Interviewer: What is the target?

Designer: It is middle component 6 of an Acinetobacter ABC-three component system, or possibly one domain of it. The site is mostly helical, bordered by strands and loops.

Interviewer: The target sequence is MLILTERNPETSLYYLGSEILKILSEQDGDLYLSEIYKLISKKNIIGLNRVILSLDWLFMIGLVEESEQGKITLCT

The starting design, an 82-residue minibinder, is DEADEIEEEREERRAEYLRESGAYEPLEKAEKAAEITLRFLRADPDIRAILAREGYEDPEELVEELRPEHIEALRAAGIIPQ

The predicted pose of the binder on its target:
Amino acid sequence: MLILTERNPETSLYYLGSEILKILSEQDGDLYLSEIYKLISKKNIIGLNRVILSLDWLFMIGLVEESEQGKITLCT
Amino acid sequence: DEADEIEEEREERRAEYLRESGAYEPLEKAEKAAEITLRFLRADPDIRAILAREGYEDPEELVEELRPEHIEALRAAGIIPQ
């Protein structure tokens, strides 16, 4: 029953989004997308496409923003 | 007459709801997210190596792969009605 959702929730935007927010809070600054991807990839086997999708979602709900051209930071 | 007006009002109210909730704009912004994503990818000094490792020839290829998933993600987040 719990395992019936085996591979969808863990790769969901929720899970990846929380990891991205954690990385941004720990870095105390803004990051390029590649830097976020590299840090996530150290803990997870995840594709770049999933990281981007999660970032787009975070932009849409207002939790992250562009701080400089091409750099991403937490939105307050 | 009034049935037609009610249906038109419902469609306008649905569109207004989507605009006010941000769903209609996020849907259009999701389509523009491809352009914004390309800007992020192109400004990133290390991205070309990552794209090649992931099997993408260029940023446009990745963005086109993401388009249907962008729509699904917006639905899952409740931004777009199903």
């Amino acid at each position: 029953m719990l395992i019936l959702t085996e591979r969808n929730p863990e790769t969901s935007l929720y899970y990846l989004g929380s990891e991205i927010l954690k990385i941004l809070s720990e870095q105390d600054g803004d990051l390029y997308l590649s830097e976020i991807y590299k840090l996530i990839s150290k803990k997870n086997i995840i594709g770049l496409n999933r990281v981007i999708l999660s970032l787009d979602w975070l932009f849409m709900i207002g939790l992250v923003e562009e701080s400089e051209q091409g750099k991403i930071t937490l939105c307050t | 007459d009034e049935a037609d007006e009610i249906e038109e009002e419902r469609e306008e109210r649905r569109a207004e709801y989507l605009r006010e909730s941000g769903a209609y704009e996020p849907l259009e912004k999701a389509e523009k997210a491809a352009e914004i994503t390309l800007r992020f990818l192109r400004a990133d000094p290390d991205i070309r190596a990552i794209l090649a490792r992931e099997g993408y020839e260029d940023p446009e290829e990745l963005v086109e792969e993401l388009r249907p998933e962008h729509i699904e993600a917006l639905r899952a987040a409740g931004i777009i009605p199903q």

How do we know what happens when the binder changes?

Designer: All structures and binding outcomes here are computed estimates, with nothing measured. Each trial modifies the running best and is compared with it.

Interviewer: The first trial combines aspartate 46 to tryptophan, isoleucine 47 to glutamate and leucine 62 to glutamine. What do the originals touch?

Designer: Asp46 forms a salt bridge with target Lys38, Ile47 meets target Ser34 and Leu48, and Leu62 rests on target Leu48, Asn49 and Ile52. The variant ranks far lower, with no reliable placement. Losing a charge pair and hydrophobic packing could both matter.

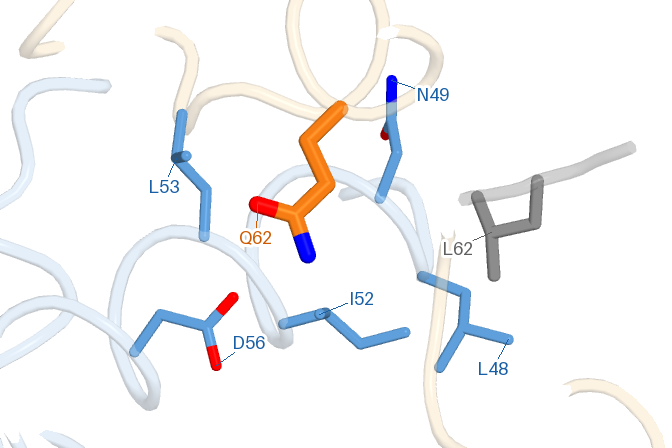
Leucine 62 to glutamine, overlaid on the earlier pose near target Leu48, Asn49 and Ile52, with the old side chain gray, the new orange and target residues blue. Dashes in these pictures mark polar contacts in a single prediction; the text counts only contacts that most of the models share.

Interviewer: What about phenylalanine 40 to tyrosine, against target Phe59, Glu66, Gly70 and Ile72?

Designer: The ranking hardly moves. Tyrosine keeps those contacts and adds target Leu55, so the hydroxyl seems tolerated without helping.

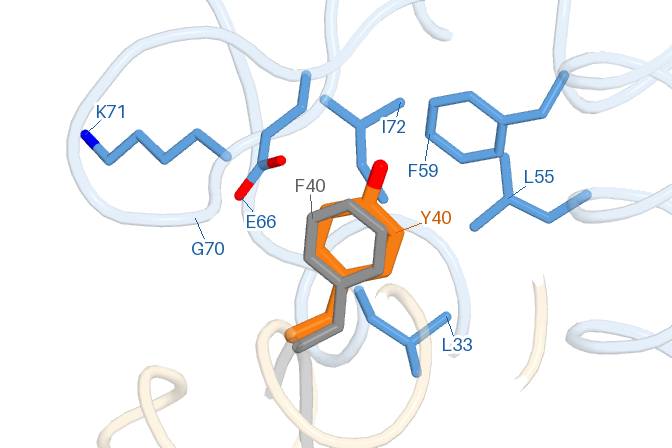
Phenylalanine 40 to tyrosine among target Leu55, Phe59, Glu66 and Ile72.

Interviewer: And alanine 33 to serine, facing target Asp56?

Designer: It is about as likely to bind, by the model. Serine hydrogen-bonds to that aspartate, perhaps only repaying the cost of displacing water.

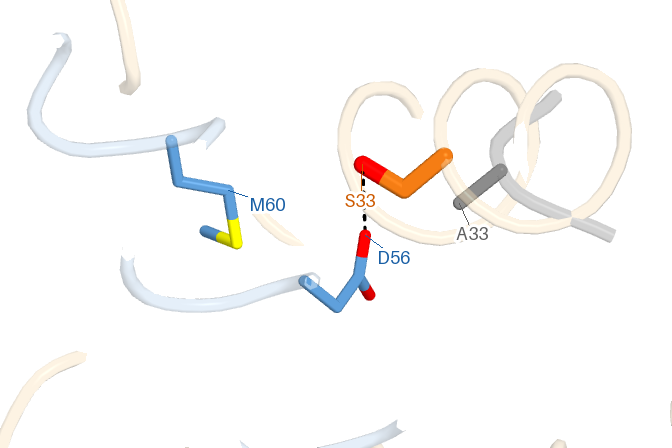
Alanine 33 to serine beside target Asp56 and Met60.

Interviewer: Serine 21 to leucine changes a residue with no stable target contact. What happens?

Designer: It ranks about level. Leucine finds no lasting partner either.

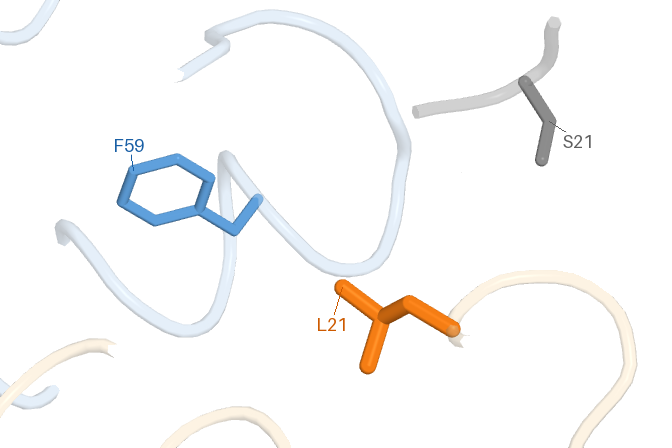
Serine 21 to leucine, with the old binder overlaid on the new pose and target Phe59 shown.

Interviewer: Next come alanine 23 to glycine, isoleucine 36 to threonine and glutamate 69 to isoleucine.

Designer: Only Glu69 holds steady contacts, pairing with target Arg50 and touching target Leu53. This variant ranks higher and becomes the running best. Ile69 keeps the Leu53 contact without the salt bridge, while the other replacements make no steady contact. A hydrophobic neighbor may suit that leucine, but no single replacement can take the credit.

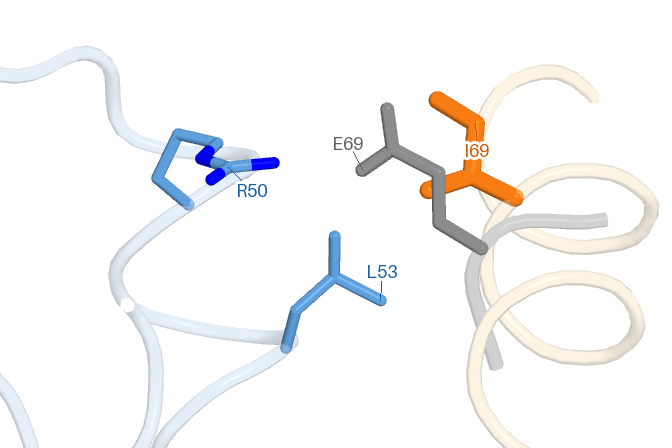
Glutamate 69 to isoleucine near target Arg50 and Leu53.

Interviewer: How about alanine 33 to threonine, where alanine now just grazes target Asp56?

Designer: By the model, this is more likely to bind, and it carries forward. Threonine packs against the aspartate. Since serine makes little difference, the extra methyl group probably helps fill the space.

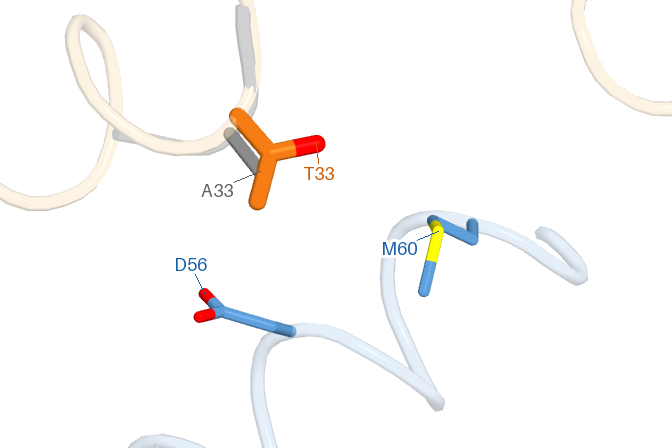
Alanine 33 to threonine beside target Asp56 and Met60.

Interviewer: Leucine 41 to glutamate alters the side chain resting on target Leu33.

Designer: It ranks far lower. Glutamate makes no steady contact, the pose shifts, and binder Pro45 leaves target Tyr32. A charge is probably costly on this hydrophobic patch.

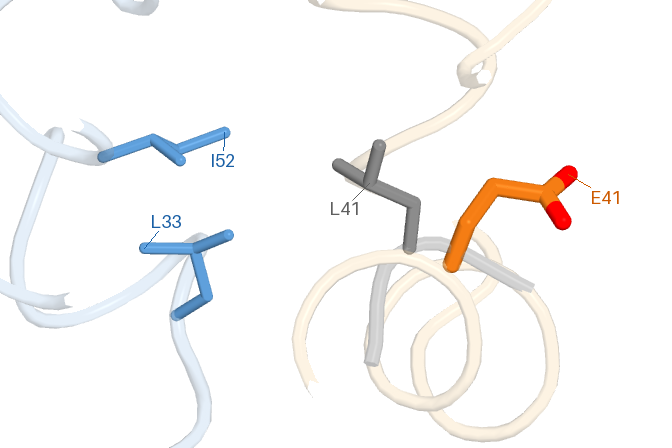
Leucine 41 to glutamate near target Leu33 and Ile52.

Interviewer: What of glutamate 54 to arginine?

Designer: Glu54 hydrogen-bonds to target Tyr37 and lies against target Gly47 and Leu48. The variant is far less likely to bind, by the model, and has no dependable pose. Arginine's length or reversed charge may be unsuitable here.

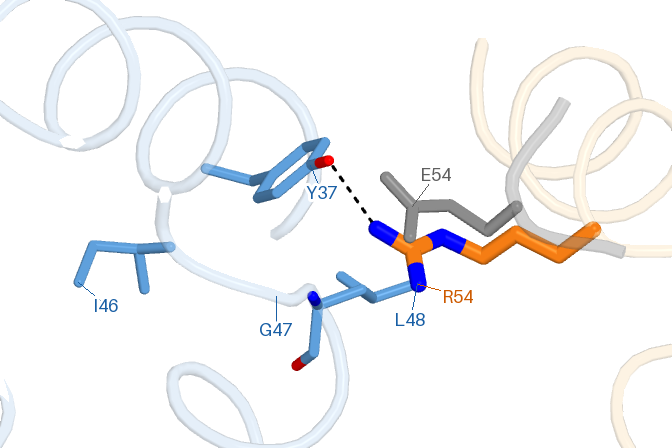
Glutamate 54 to arginine near target Tyr37, Gly47 and Leu48.

Interviewer: Then phenylalanine 40 to leucine, again against target Phe59, Glu66, Gly70 and Ile72?

Designer: This ranks higher and is the new running best. Leucine retains those contacts and adds target Lys71. Binder Tyr17 and Lys29 also meet target Met60, and binder Thr33 reaches target Phe59. A side chain smaller than the rings may let the helix settle closer.

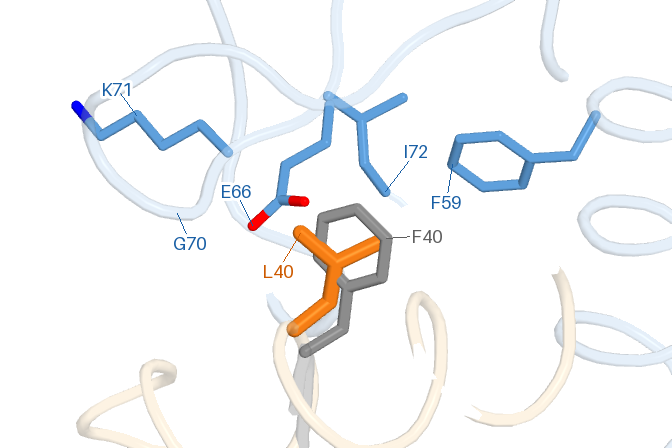
Leucine replacing phenylalanine 40 among target Phe59, Glu66, Lys71 and Ile72.

Interviewer: And leucine 40 to valine, starting from those contacts?

Designer: It ranks lower. Valine keeps target Gly70 and Ile72 and picks up Leu33, but loses Phe59, Glu66 and Lys71. It seems too short to span the pocket.

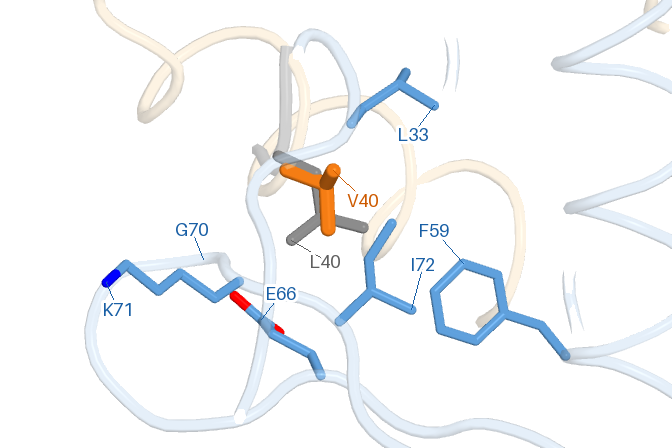
Leucine 40 to valine among target Leu33, Phe59 and Ile72.

Interviewer: Now serine 21 to leucine, glutamate 64 to aspartate and glutamate 65 to arginine together.

Designer: Of these, only Glu65 approaches the target, brushing its Asn49. The combination is less likely to bind, by the model. No new residue makes steady contact, while binder Tyr17 loses target Met60 and binder Ile47 loses target Ser34. The contacts do not reveal which replacement is responsible.

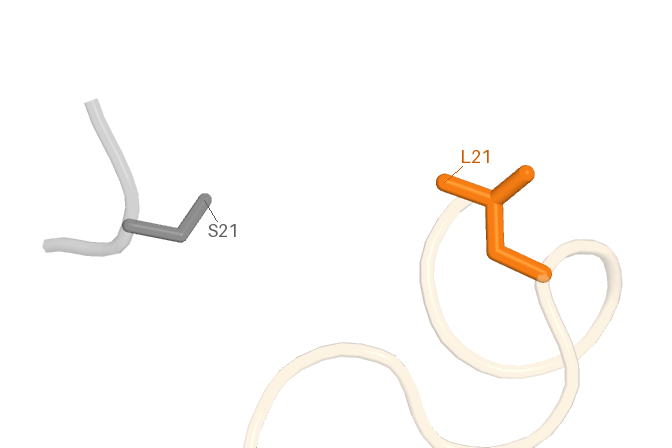
Serine 21 to leucine, with the old binder overlaid on the new pose and no target residue close enough to draw.

Interviewer: What about leucine 62 to arginine alone, against target Leu48, Asn49 and Ile52?

Designer: The ranking drops sharply. Arginine hydrogen-bonds to the asparagine but abandons both hydrophobic partners, which suggests that packing matters more here.

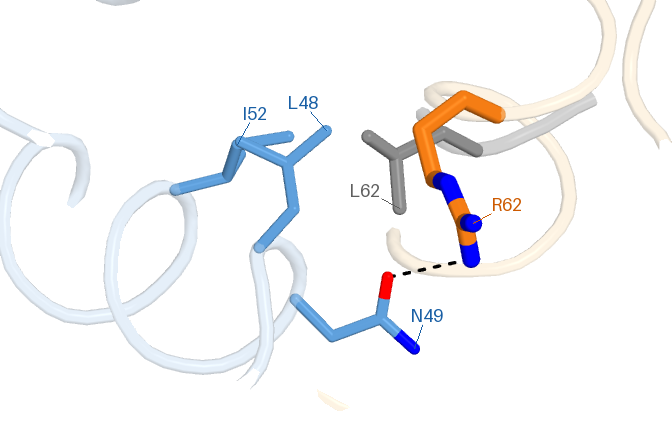
Leucine 62 to arginine near target Leu48, Asn49 and Ile52.

Interviewer: And lysine 29 to leucine?

Designer: Lys29 lies against target Met60 and hydrogen-bonds to its backbone. The replacement ranks lower. Leucine keeps the packing but cannot make that bond, which may help position the helix. Binder Tyr17 also loses target Met60, and binder Leu74 loses target Trp57.

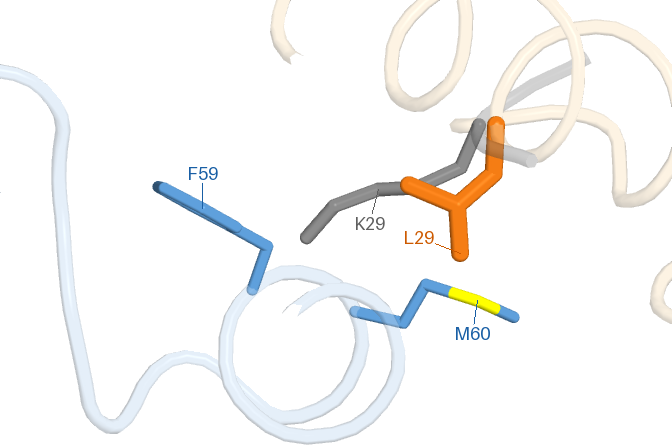
Lysine 29 to leucine beside target Phe59 and Met60.

Interviewer: Another trial joins proline 45 to valine, leucine 62 to valine and glutamate 65 to tyrosine.

Designer: Pro45 rests on target Tyr32, Leu62 covers target Leu48, Asn49 and Ile52, and Glu65 skims that asparagine. By the model, binding is far less likely, and no convincing pose emerges. A looser loop or shorter reach at 62 could contribute, though the effects cannot be separated.

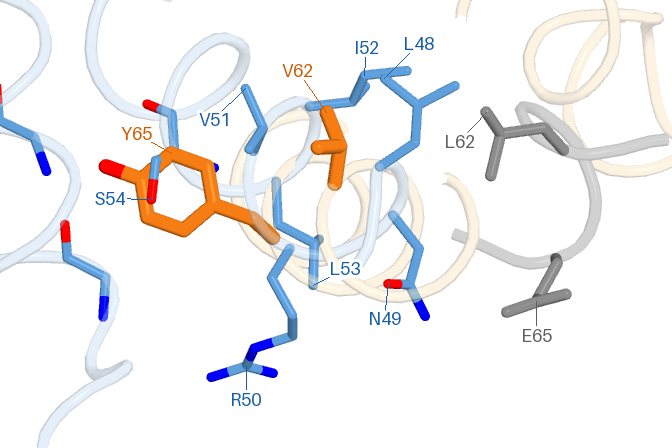
Leucine 62 to valine and glutamate 65 to tyrosine, overlaid on the earlier pose near target Leu48, Asn49, Arg50 and Ile52.

Interviewer: How does glutamate 54 to aspartate fare?

Designer: Glu54 touches target Gly47 and Leu48, hydrogen-bonding to the latter's backbone and to target Tyr37. The ranking is essentially unchanged, and glutamate stays. Aspartate loses those bonds and only grazes Leu48, so they seem dispensable. Given arginine's result, charge or size may matter more.

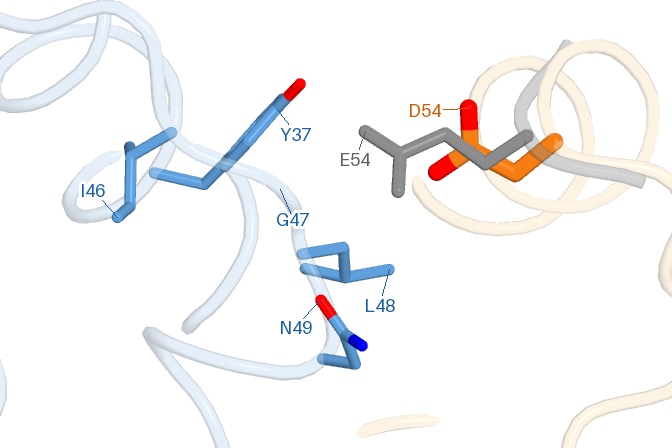
Glutamate 54 to aspartate near target Tyr37, Gly47 and Leu48.

Interviewer: Alanine 77 to glycine removes a methyl that faintly touches target Trp57.

Designer: That ranks lower. Glycine makes no steady contact, and binder Tyr17 and Lys29 lose their packing on target Met60. Glycine may loosen the helix, since the lost touch alone explains little.

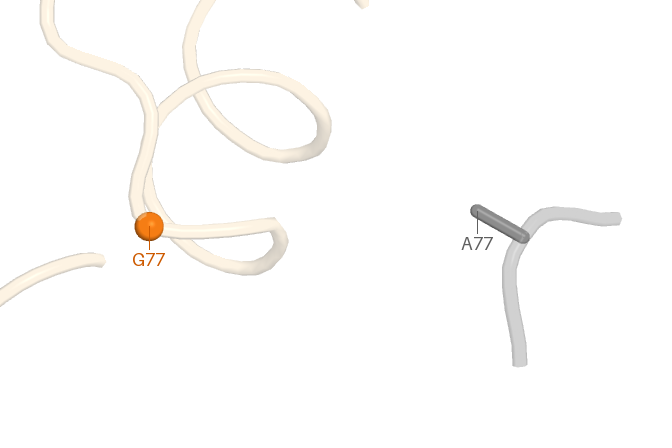
Alanine 77 to glycine, with the old binder overlaid on the new pose and no target residue close enough to draw.

Interviewer: What about arginine 39 to histidine, proline 45 to alanine and glutamate 54 to proline?

Designer: Arg39 forms a salt bridge with target Glu66, Pro45 meets target Tyr32, and Glu54 engages target Tyr37, Gly47 and Leu48. The variant ranks far lower and cannot be placed with confidence. Proline may disrupt the helix, and histidine probably weakens the charge pair, but neither is isolated.

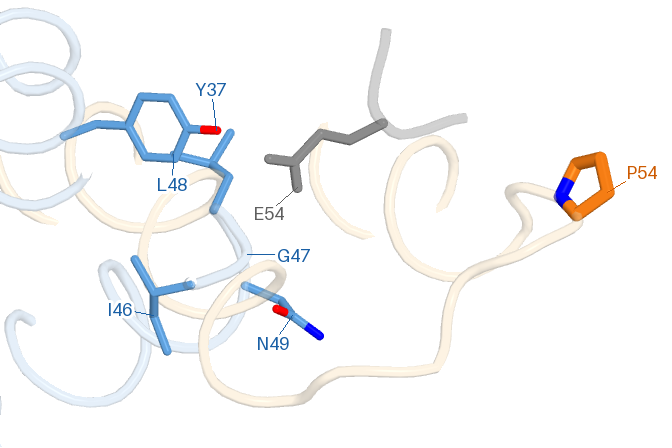
Glutamate 54 to proline, overlaid on the earlier pose near target Tyr37, Gly47 and Leu48.

Interviewer: Which design is best overall?

Designer: The one carrying Gly23, Thr33, Thr36, Leu40 and Ile69. It ranks far higher than the start and has a confidently predicted interface. Its sequence is DEADEIEEEREERRAEYLRESGGYEPLEKAEKTAETTLRLLRADPDIRAILAREGYEDPEELVEELRPIHIEALRAAGIIPQ

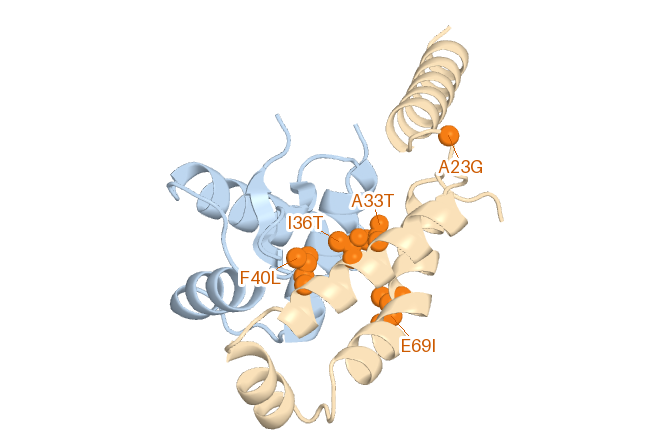
The final complex, with the target pale blue, the binder pale orange and side chains that differ from the start as orange spheres.

Interviewer: So what does this target want from a binder?

Designer: The predictions favor well-fitted hydrophobic side chains: binder Leu40 against target Phe59 and Ile72, binder Leu41 against target Leu33 and Ile52, and binder Leu62 against target Leu48 and Ile52. They also favor threonine at binder position 33 beside target Asp56, lysine at 29 to reach the backbone of target Met60, and an acidic residue at 54.

Binder Ile69 on target Leu53 has support only as part of a combination. The final model also keeps binder Asp44 hydrogen-bonded to target Ser34, and salt bridges from binder Arg39 and Asp46 to target Glu66 and Lys38, though no trial isolates these.

In the binder, the predictions argue against charges at 41 or 62, arginine at 54, shortening 40 to valine, and glycine at 77.